# Designing a small helical binder for a 14-3-3 protein

Our target is a eukaryotic 14-3-3 domain-containing protein, with this sequence: MTTEDKVEKAKLAEQMERYDDMAKLMKEATESKKGDKVDLTSEERNLLSVAYKNVVGARRASWRVVSALEQKHEGTEDKKLAIEEYRKKIEKELIDICDVVLNLLEQFLIKKSDDPDTDQSNGAEGQIFYLKMKGDYLRYKAEVASSPSKDEIIEQSELSYKKALDLSNKELAPTHPIRLGLALNFSVFYYEIKNAPDQACKLAKKAFDDSISELDTLKEDSYKDSTLIMQLLRDNLTLWTSTSGDDEDEDEKQ

Our starting design is a 90-residue minibinder: QLEEALYRLREVLKRVRAILEKYKDSLGPEIINYKAQVEKADRRFNRKMNKVLKNPGDPEAREKIARVIERYVRDLDLAIEKFEYLKEML

Computed backbone of the complex, before any changes:
């Protein structure tokens, strides 16, 4: 089966909401590009990301439920034991999924060379995407990690996000959806994982302000995504600063 | 028209309530944002509707009510869109 056939089947799997199939197909498509000369296209990157986000997302949702049940300390001893067994099972599945993604990123997608002549397939944009994705999946591992490994996982997540941020500041416009999405996820990392709300706010505010200052760099084919992410950055700033509910003024139109 | 606005309002409220019920025990950032956006939309809607209802004899009352409802529907649709985007991206 060709790489193109795998990609087409992955699109079908998405329509059917068969995300396990979709993820396997996109993993195989990625591995089939083993030659260093060909990167994933933007479409293929997005399909890979959607597939694994849904697969890991199911475990993240289950983990939040089982974790909440465990915190209640309610029920019979048999029920408490079943809850603990499920939490461990869910955590193992979640970690295994993240490790599959992290291995794909390290072995096939993230380039080790600092070659300034960069990649043939829009190199910088792809590398920023993959470094952000590495940060994301390390963050998911950190959400369920226990000491002593948790600090190392957090450190590696932060490092990957920082590399992505530095490259995005050099290579992408402030309104680019990948740059904005990176800022959104990295700011959430500071707030939720590192418990550093000041760093979270600083990062989100800078990304928002920079995008406003160069708003004329918005592109027709992506301005909806960009403006939505800008709004989400603003929403988080409002939530994280705990100011009283300030309404935006009334709409002008119609 | 007012009837169309009311129909759309009923449809979006079904979606809003379904998300709130499905995620009522979640603490994820996507549901925290969602609840905040819905509460903001509710406050704006109540304020604007109260203003319109102060003058019940206004011959344009029907149109003004429809406009307030239409904005509320847009606010709630946006809250849902942000929720789905965050759920996918974070």
């Amino acid at each position: 089966m060709t790489t193109e056939d795998k990609v087409e089947k992955a699109k079908l799997a998405e329509q059917m909401e068969r995300y396990d199939d979709m993820a396997k197909l996109m993993k195989e498509a990625t591995e089939s590009k083993k030659g260093d000369k060909v990167d994933l296209t933007s479409e293929e990157r997005n399909l890979l990301s959607v597939a694994y986000k849904n697969v890991v997302g199911a475990r993240r949702a289950s983990w939040r439920v089982v974790s909440a049940l465990e915190q209640k300390h309610e029920g019979t001893e048999d029920k408490k034991l079943a809850i603990e067994e499920y939490r461990k099972k869910i955590e193992k599945e979640l970690i295994d999924i993240c490790d599959v993604v992290l291995n794909l990123l390290e072995q096939f997608l993230i380039k080790k060379s600092d070659d300034p002549d960069t990649d043939q397939s829009n190199g910088a944009e792809g590398q920023i995407f993959y470094l952000k994705m590495k940060g994301d999946y390390l963050r998911y591992k950190a959400e369920v990690a226990s000491s002593p490994s948790k600090d190392e996982i957090i450190e590696q997540s932060e490092l990957s996000y920082k590399k992505a941020l530095d490259l995005s500041n050099k290579e992408l416009a402030p309104t680019h959806p990948i740059r904005l999405g990176l800022a959104l996820n990295f700011s959430v990392f500071y707030y939720e994982i590192k418990n550093a709300p000041d760093q979270a706010c600083k990062l989100a505010k800078k990304a928002f302000d920079d995008s406003i200052s160069e708003l004329d760099t918005l592109k027709e084919d992506s301005y909806k995504d960009s403006t939505l992410i800008m709004q989400l950055l603003r929403d988080n700033l409002t939530l994280w600063t705990s100011t009283s509910g300030d309404d935006e003024d009334e709409d002008e139109k119609q | 028209q007012l009837e169309e606005a009311l129909y759309r309002l009923r449809e979006v409220l079904k979606r809003v309530r379904a998300i709130l019920e499905k995620y009522k025990d979640s603490l994820g950032p996507e549901i925290i944002n969602y609840k905040a956006q819905v509460e903001k939309a509710d406050r704006r809607f109540n304020r604007k509707m109260n203003k319109v209802l102060k003058n019940p004899g206004d011959p344009e009352a029907r149109e003004k009510i429809a406009r307030v409802i239409e904005r509320y529907v847009r606010d709630l649709d946006l809250a849902i869109e942000k929720f789905e985007y965050l759920k996918e991206m974070l």

Proteins of the 14-3-3 family are known for holding phosphorylated peptides in a long groove. The site here has a basic, polar side, which includes the target's Lys53, Arg60, Arg64, Arg139, Tyr140 and Asn185. It also has a largely nonpolar wall, made of Leu228, Ile229, Leu232 and Leu239, with Gln231 and Asp235 among them. Beyond that lies the target's acidic tail, which carries Asp247, Asp249, Glu250 and Asp251.

The binder presents its second and third helices to this site, with its last residue, Leu90, on the basic side. Every structure and outcome we discuss is computed from models of the complex, and none is measured. Each variant is made from the best design so far, which we call the parent sequence, and is compared with it.

Variant 1. Let's talk about Lys82 to Trp together with Tyr85 to Val, both in the binder's third helix. The pair is predicted to hurt binding badly. In the parent sequence, Lys82 lies across the target's Leu228, Gln231 and Leu232 and forms a salt bridge with Asp235, while Tyr85 rests against Leu228, Ile229 and Leu232. The variant has no reliable placement on the target. Tryptophan cannot supply the charge and valine has far less reach than tyrosine, so either could be responsible.

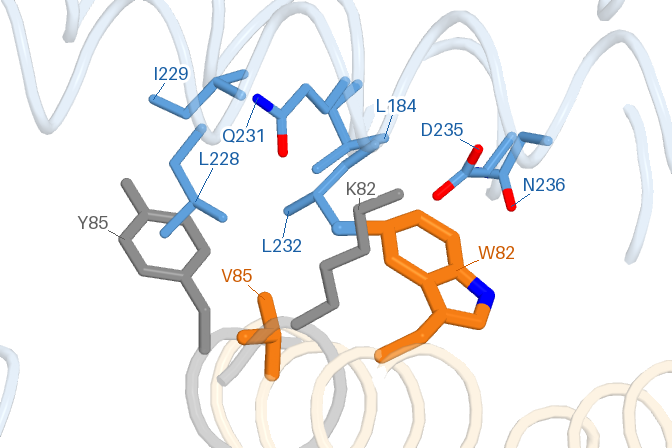
Lys82 to Trp and Tyr85 to Val near the target's Leu228, Ile229, Leu232 and Asp235, with old side chains in gray, new ones in orange and target residues in blue. Each close-up shows one of several predicted models, with close polar atoms joined by dashes; only those that persist from model to model count as bonds in the text.

Variant 2. The model's output for Arg74 to Asn, in the third helix, is essentially unaltered binding. Arginine only grazes the target's Gln254, and asparagine finds no lasting partner. The binder's Lys40 and Arg44 pick up contacts with the target's tail, to no net benefit. Position 74 seems peripheral, and we keep the parent sequence.

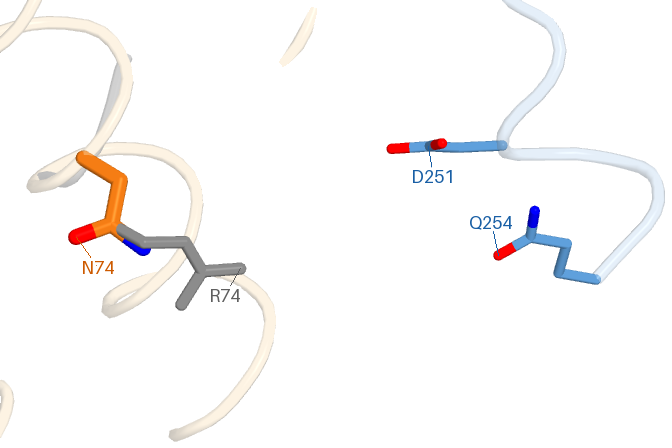
Arg74 to Asn, with the target's Asp251 and Gln254.

Variant 3. With Asn33 to Phe and Ala36 to Met in place, predicted binding is far weaker than for the parent sequence. These residues sit in the second helix, where Asn33 hydrogen-bonds to the target's Asp235 and Ala36 fits against Leu239. The variant does not settle into a dependable complex. Both new side chains are larger, so crowding is a plausible cause, though we cannot say at which position.

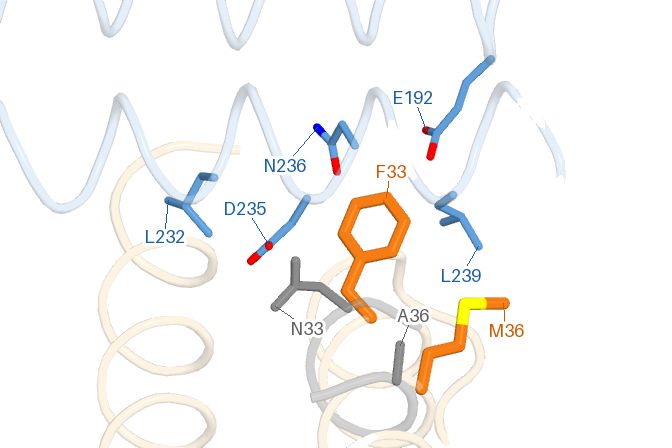
Asn33 to Phe and Ala36 to Met, with the target's Leu232, Asp235 and Leu239.

Variant 4. Now consider Arg44 to His, Arg67 to Asn and Leu90 to Ala. Together they hurt binding in the model. Both arginines only brush the target's tail; His44 gains a hydrogen bond to its Asp249, and Asn67 has no stable contact. Leu90 does much more, packing against the target's Asn185 and Val188 while its backbone hydrogen-bonds to Arg60, Arg139 and Tyr140. Alanine keeps the bonds to Arg139 and Tyr140 but loses the packing and the bond to Arg60. That makes position 90 the likeliest cause, although it is not tested alone.

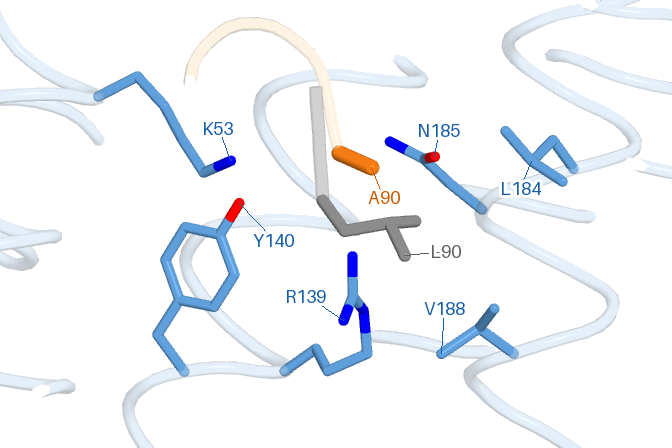
Leu90 to Ala, with the target's Arg139, Tyr140, Asn185 and Val188.

Variant 5. For Arg44 to Tyr with Leu90 to Trp, the model reports impaired binding. The light contact of Arg44 with the tail and the close fit of Leu90 give way to a complex too uncertain to interpret. Tryptophan may be too large for the space beside the target's Asn185 and Val188, just as alanine may be too small. In both variants, however, position 44 changes too.

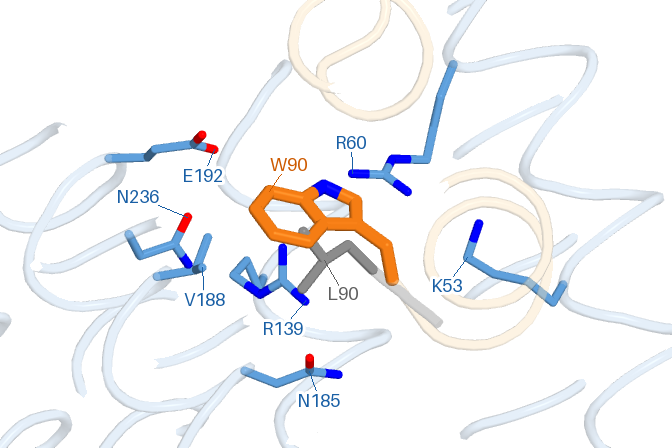
Leu90 to Trp, with the target's Arg60, Arg139, Asn185 and Val188.

Variant 6. With Gly28 to Asn, the binder is expected to hold the target more weakly than the parent sequence does. Gly28 lies in the loop leading into the second helix and has only a glancing contact with the target's Arg64. The variant cannot be placed with confidence, and so small a contact does not explain why. Perhaps this turn needs glycine's flexibility or its lack of a side chain.

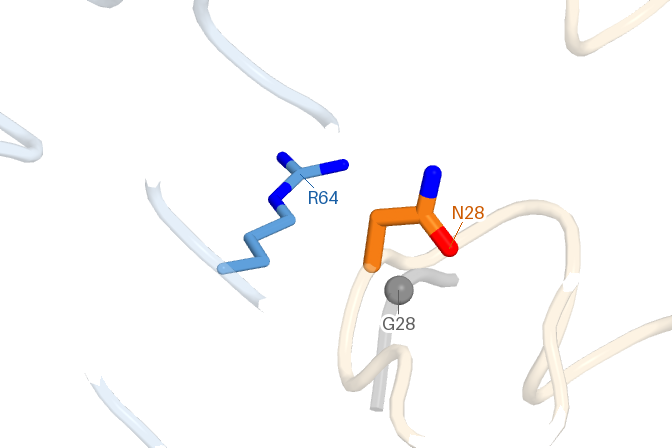
Gly28 to Asn, with the target's Arg64.

Variant 7. Let's turn to Lys82 to Ser combined with Glu88 to Lys. Predicted binding suffers greatly, and no convincing complex forms. Serine can neither span the target's Leu228 and Leu232 nor form a salt bridge with Asp235. Glu88 had a backbone hydrogen bond to the target's Lys53, and lysine here would bring like charges together. This is another large loss involving Lys82, again with a second substitution that could share the blame.

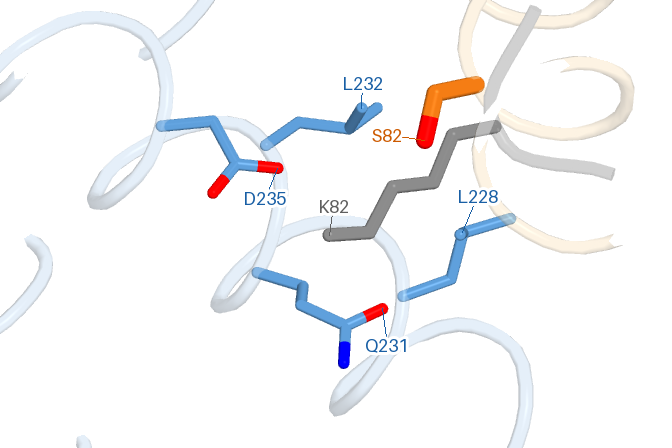
Lys82 to Ser, with the target's Leu228, Gln231, Leu232 and Asp235.

Variant 8. The computed result for Arg44 to Asp, in the second helix, is about the same binding. Arginine skims the target's Asp249, Glu250 and Asp251, and aspartate makes no persistent contact. We keep the parent sequence, but we learn that position 44 tolerates even a charge reversal. That strengthens our suspicion of position 90 in variants 4 and 5.

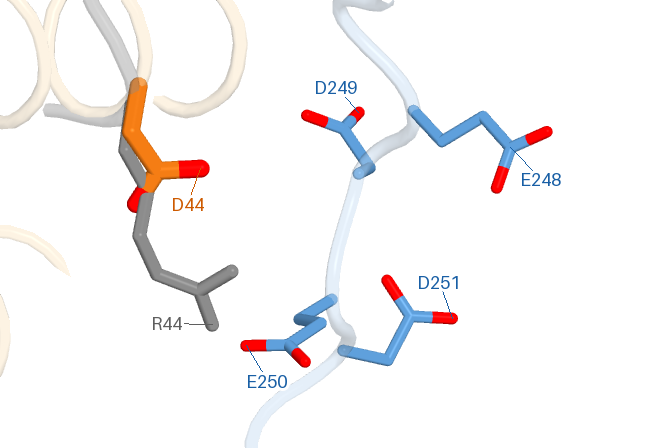
Arg44 to Asp, with the target's Asp249, Glu250 and Asp251.

Variant 9. With Glu88 to Ala, near the end of the third helix, predicted binding is stronger than for the parent sequence. The backbone hydrogen bond to the target's Lys53 fades to a light touch, while the binder's Lys40 meets the target's Asp247 and its Lys48 forms a salt bridge with Asp249. These contacts do not clearly explain the gain, though alanine's preference for helices may contribute. This variant becomes the parent sequence.

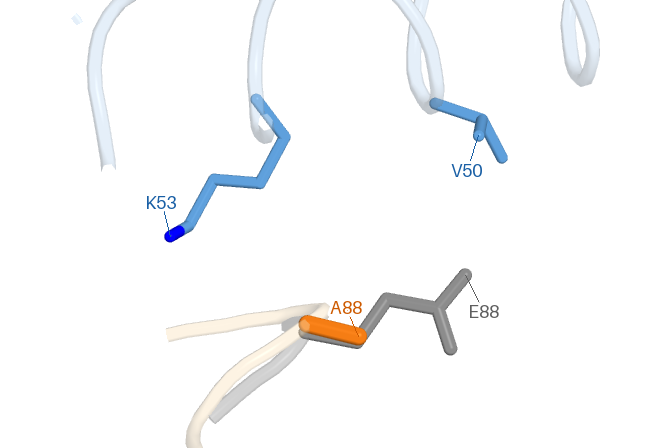
Glu88 to Ala, with the target's Val50 and Lys53.

Variant 10. Let's talk about Leu78 to Lys, also in the third helix. The model says it hurts binding. Either side chain only just reaches the target's Leu228 and Gln231. The binder's end gains contacts with the target's Lys53, Gly181 and Leu184, while its Lys40 and Arg44 lose contacts with the tail. The local picture gives no clear cause, but a charge may be unwelcome at the edge of the nonpolar wall. Leu78 stays.

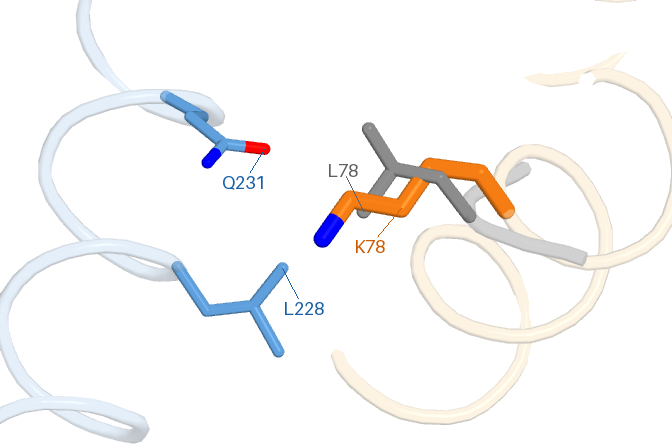
Leu78 to Lys, with the target's Leu228 and Gln231.

Variant 11. The model's output for Asn33 to Leu with Gln37 to Leu is improved binding. Both original residues hydrogen-bond to the target's Asp235. Both leucines pack against it instead, and Leu33 also reaches Leu239. Elsewhere, the binder's Pro29 meets the target's Glu192 and its Lys82 hydrogen-bonds to Gln231, while its Tyr85 loses contact with Leu232. Nonpolar coverage of this wall seems to be worth more than the hydrogen bonds, perhaps because Lys82 already offers Asp235 a partner. We carry both leucines forward, and the credit belongs to the pair.

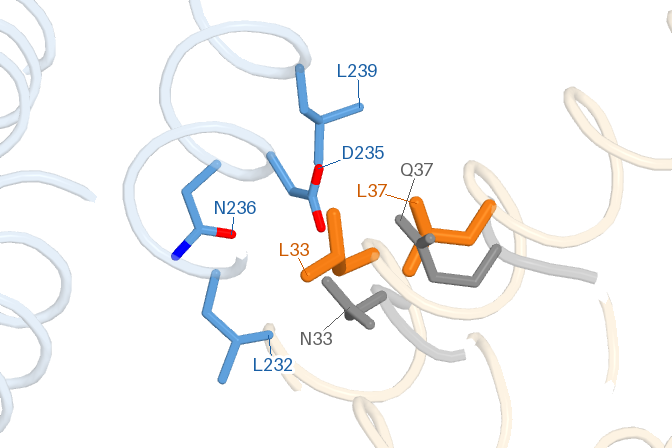
Asn33 to Leu and Gln37 to Leu, with the target's Leu232, Asp235 and Leu239.

Variant 12. With Lys40 to Arg in the second helix, modelled binding is about the same as for the parent sequence. Lysine packs against the target's Asp247 and forms a salt bridge with Glu250, whereas arginine forms its bridge with Asp247. One acidic partner on this probably mobile tail seems as good as another. We keep Lys40.

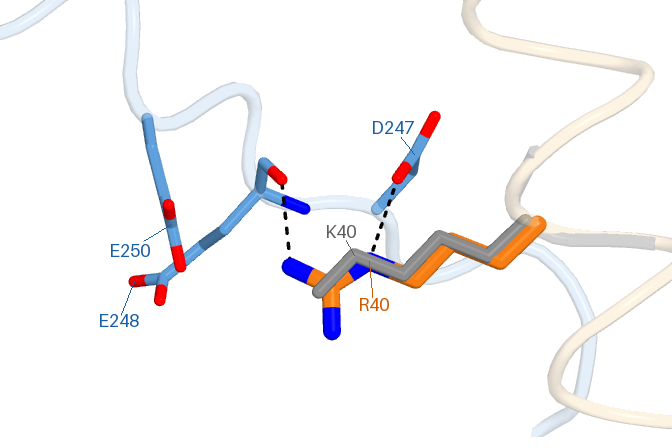
Lys40 to Arg, with the target's Asp247, Glu248 and Glu250.

Variant 13. Next is Ser26 to Asp, in the loop before the second helix. It is predicted to help binding. Serine and aspartate both make only slight contact with the target's Arg64. At the binder's end, the backbone bonding to the target's Lys53 shifts from Ala88 and Met89 to Lys87. No new local contact accounts for the gain, but a negative charge near Arg64 could attract it from a distance. Asp26 joins the parent sequence.

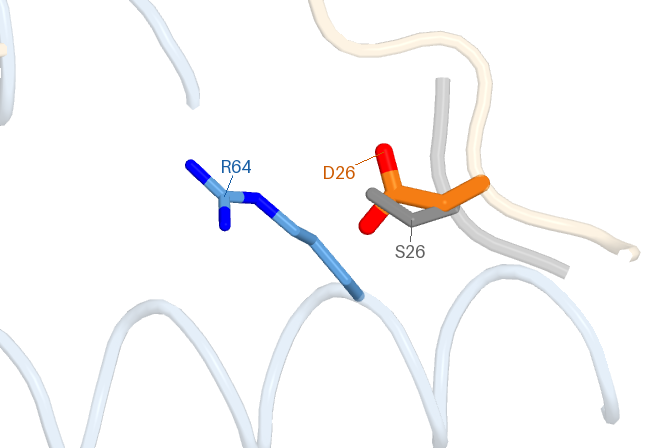
Ser26 to Asp, with the target's Arg64.

Variant 14. For Asp26 to Phe with Lys87 to Leu, the model finds binding little changed. Phe26 packs against the target's Ala61 and Arg64, and the binder's neighboring Leu27 engages Arg64 and Ala68. Leu87 keeps the bond to the target's Lys53, since that bond uses the backbone. Contacts with the target's Leu184, Asp225 and Leu239 are lost elsewhere. Packing may make up for the missing charge at position 26, but neither substitution is adopted here.

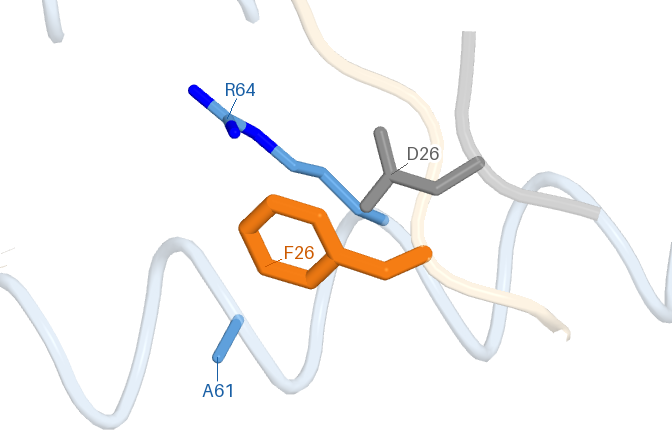
Asp26 to Phe, with the target's Ala61 and Arg64.

Variant 15. With Asp26 to Arg, expected binding is weaker than for the parent sequence. Aspartate lies near the target's Arg64, whereas arginine merely brushes Ala61 and Val65. The binder's Ala88 regains its bond to the target's Lys53, but its Asp25 loses a salt bridge with Lys72. A reasonable reading of position 26 is that this basic surface accepts an acid or an aromatic ring and repels a positive charge.

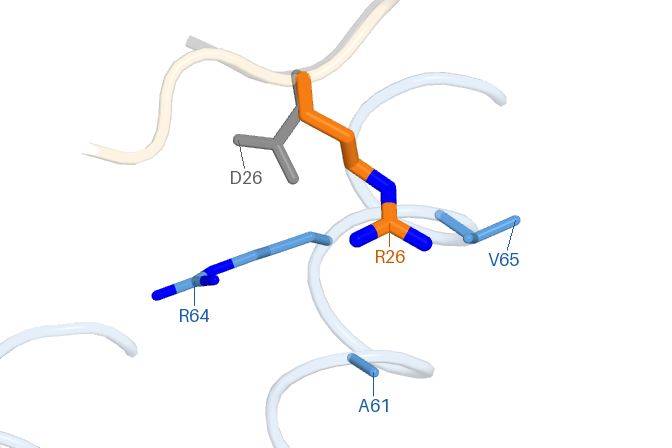
Asp26 to Arg, with the target's Ala61, Arg64 and Val65.

Variant 16. Let's look at Leu37 to Phe together with Tyr85 to Lys. They do severe harm to predicted binding. Phe37 still lies against the target's Asp235. Lys85 still contacts Leu228, Ile229 and Leu232, and it replaces tyrosine's hydrogen bond to Asp225 with a salt bridge. Elsewhere, the binder's Met89 reaches the target's Ile229, while its Asp25 and Leu86 lose Lys72 and Leu184, respectively. These modest changes do not explain so large a loss. Lysine may cover the wall less well than a ring does, or phenylalanine may crowd position 37.

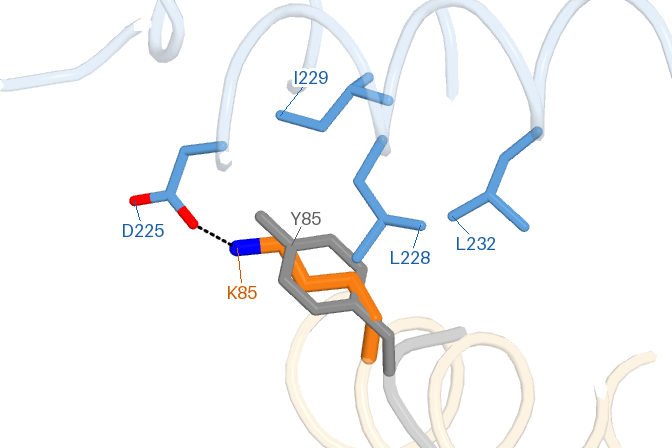
Tyr85 to Lys, with the target's Asp225, Leu228, Ile229 and Leu232.

Variant 17. The model's output for Lys35 to Arg, Lys87 to Leu and Met89 to His is improved binding. Position 35 has no lasting target contact with either residue. Leu87 and His89 keep their backbone bonds to the target's Lys53 and Asn185, respectively, but methionine's packing on Gly181 and Leu184 disappears. The binder's Tyr85 and Leu86 also lose their contacts with the target's Asp225 and Leu184. The contacts therefore do not explain the gain. Removing a positive charge near Lys53 might help, but no substitution here is tested alone. All three are kept.

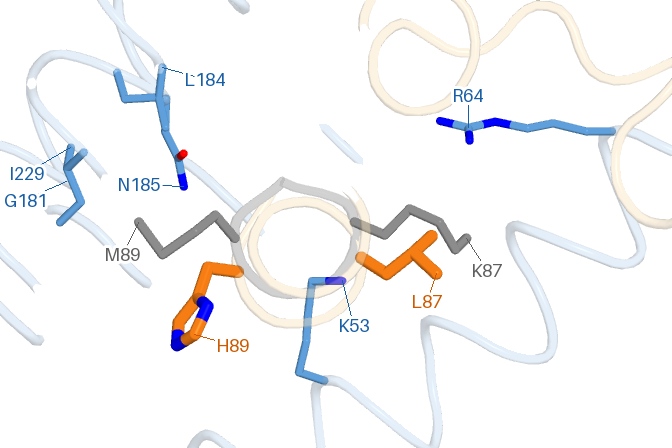
Met89 to His and Lys87 to Leu, with the target's Lys53, Gly181, Leu184 and Asn185.

That last variant is the best design overall, with a confidently modelled interface and far better predicted binding than the start. It carries Ser26 to Asp, Asn33 to Leu, Lys35 to Arg, Gln37 to Leu, Lys87 to Leu, Glu88 to Ala and Met89 to His.

Its sequence is: QLEEALYRLREVLKRVRAILEKYKDDLGPEIILYRALVEKADRRFNRKMNKVLKNPGDPEAREKIARVIERYVRDLDLAIEKFEYLLAHL

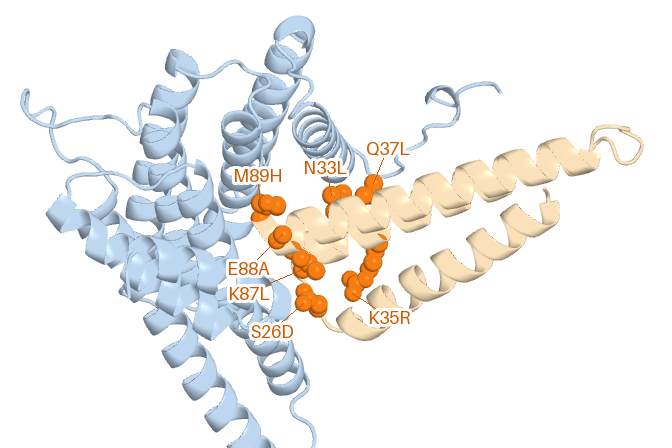
The whole final complex, with the target in pale blue, the binder in pale orange and the side chains that differ from the start as orange spheres.

So what does this target want? Along its nonpolar wall, the predictions favor a long, positive side chain at binder position 82 to reach the target's Asp235, an aromatic tyrosine at 85, and leucines at 33, 37, 78 and 86. Variants that replace Lys82 or Tyr85, or put phenylalanine at 33 or 37, are all predicted to bind far worse, though each carries a second substitution.

On the basic side, the predictions favor a medium-sized leucine at binder position 90, packed against the target's Asn185 and Val188 with its backbone held by Arg60, Arg139 and Tyr140. Positions 87 and 89 contribute backbone hydrogen bonds, and alanine is preferred to glutamate at 88. The binder's loop and the start of its second helix do well with acids: in the final model, Asp25 pairs with the target's Lys72, and Asp26 and Glu30 pair with Arg64.

The models argue against a positive charge at binder position 26 or 78, against asparagine in place of Gly28, and probably against a much smaller or larger residue at 90. They give little reason to chase salt bridges with the target's acidic tail, since single substitutions at binder positions 40, 44 and 74 leave predicted binding about where it was.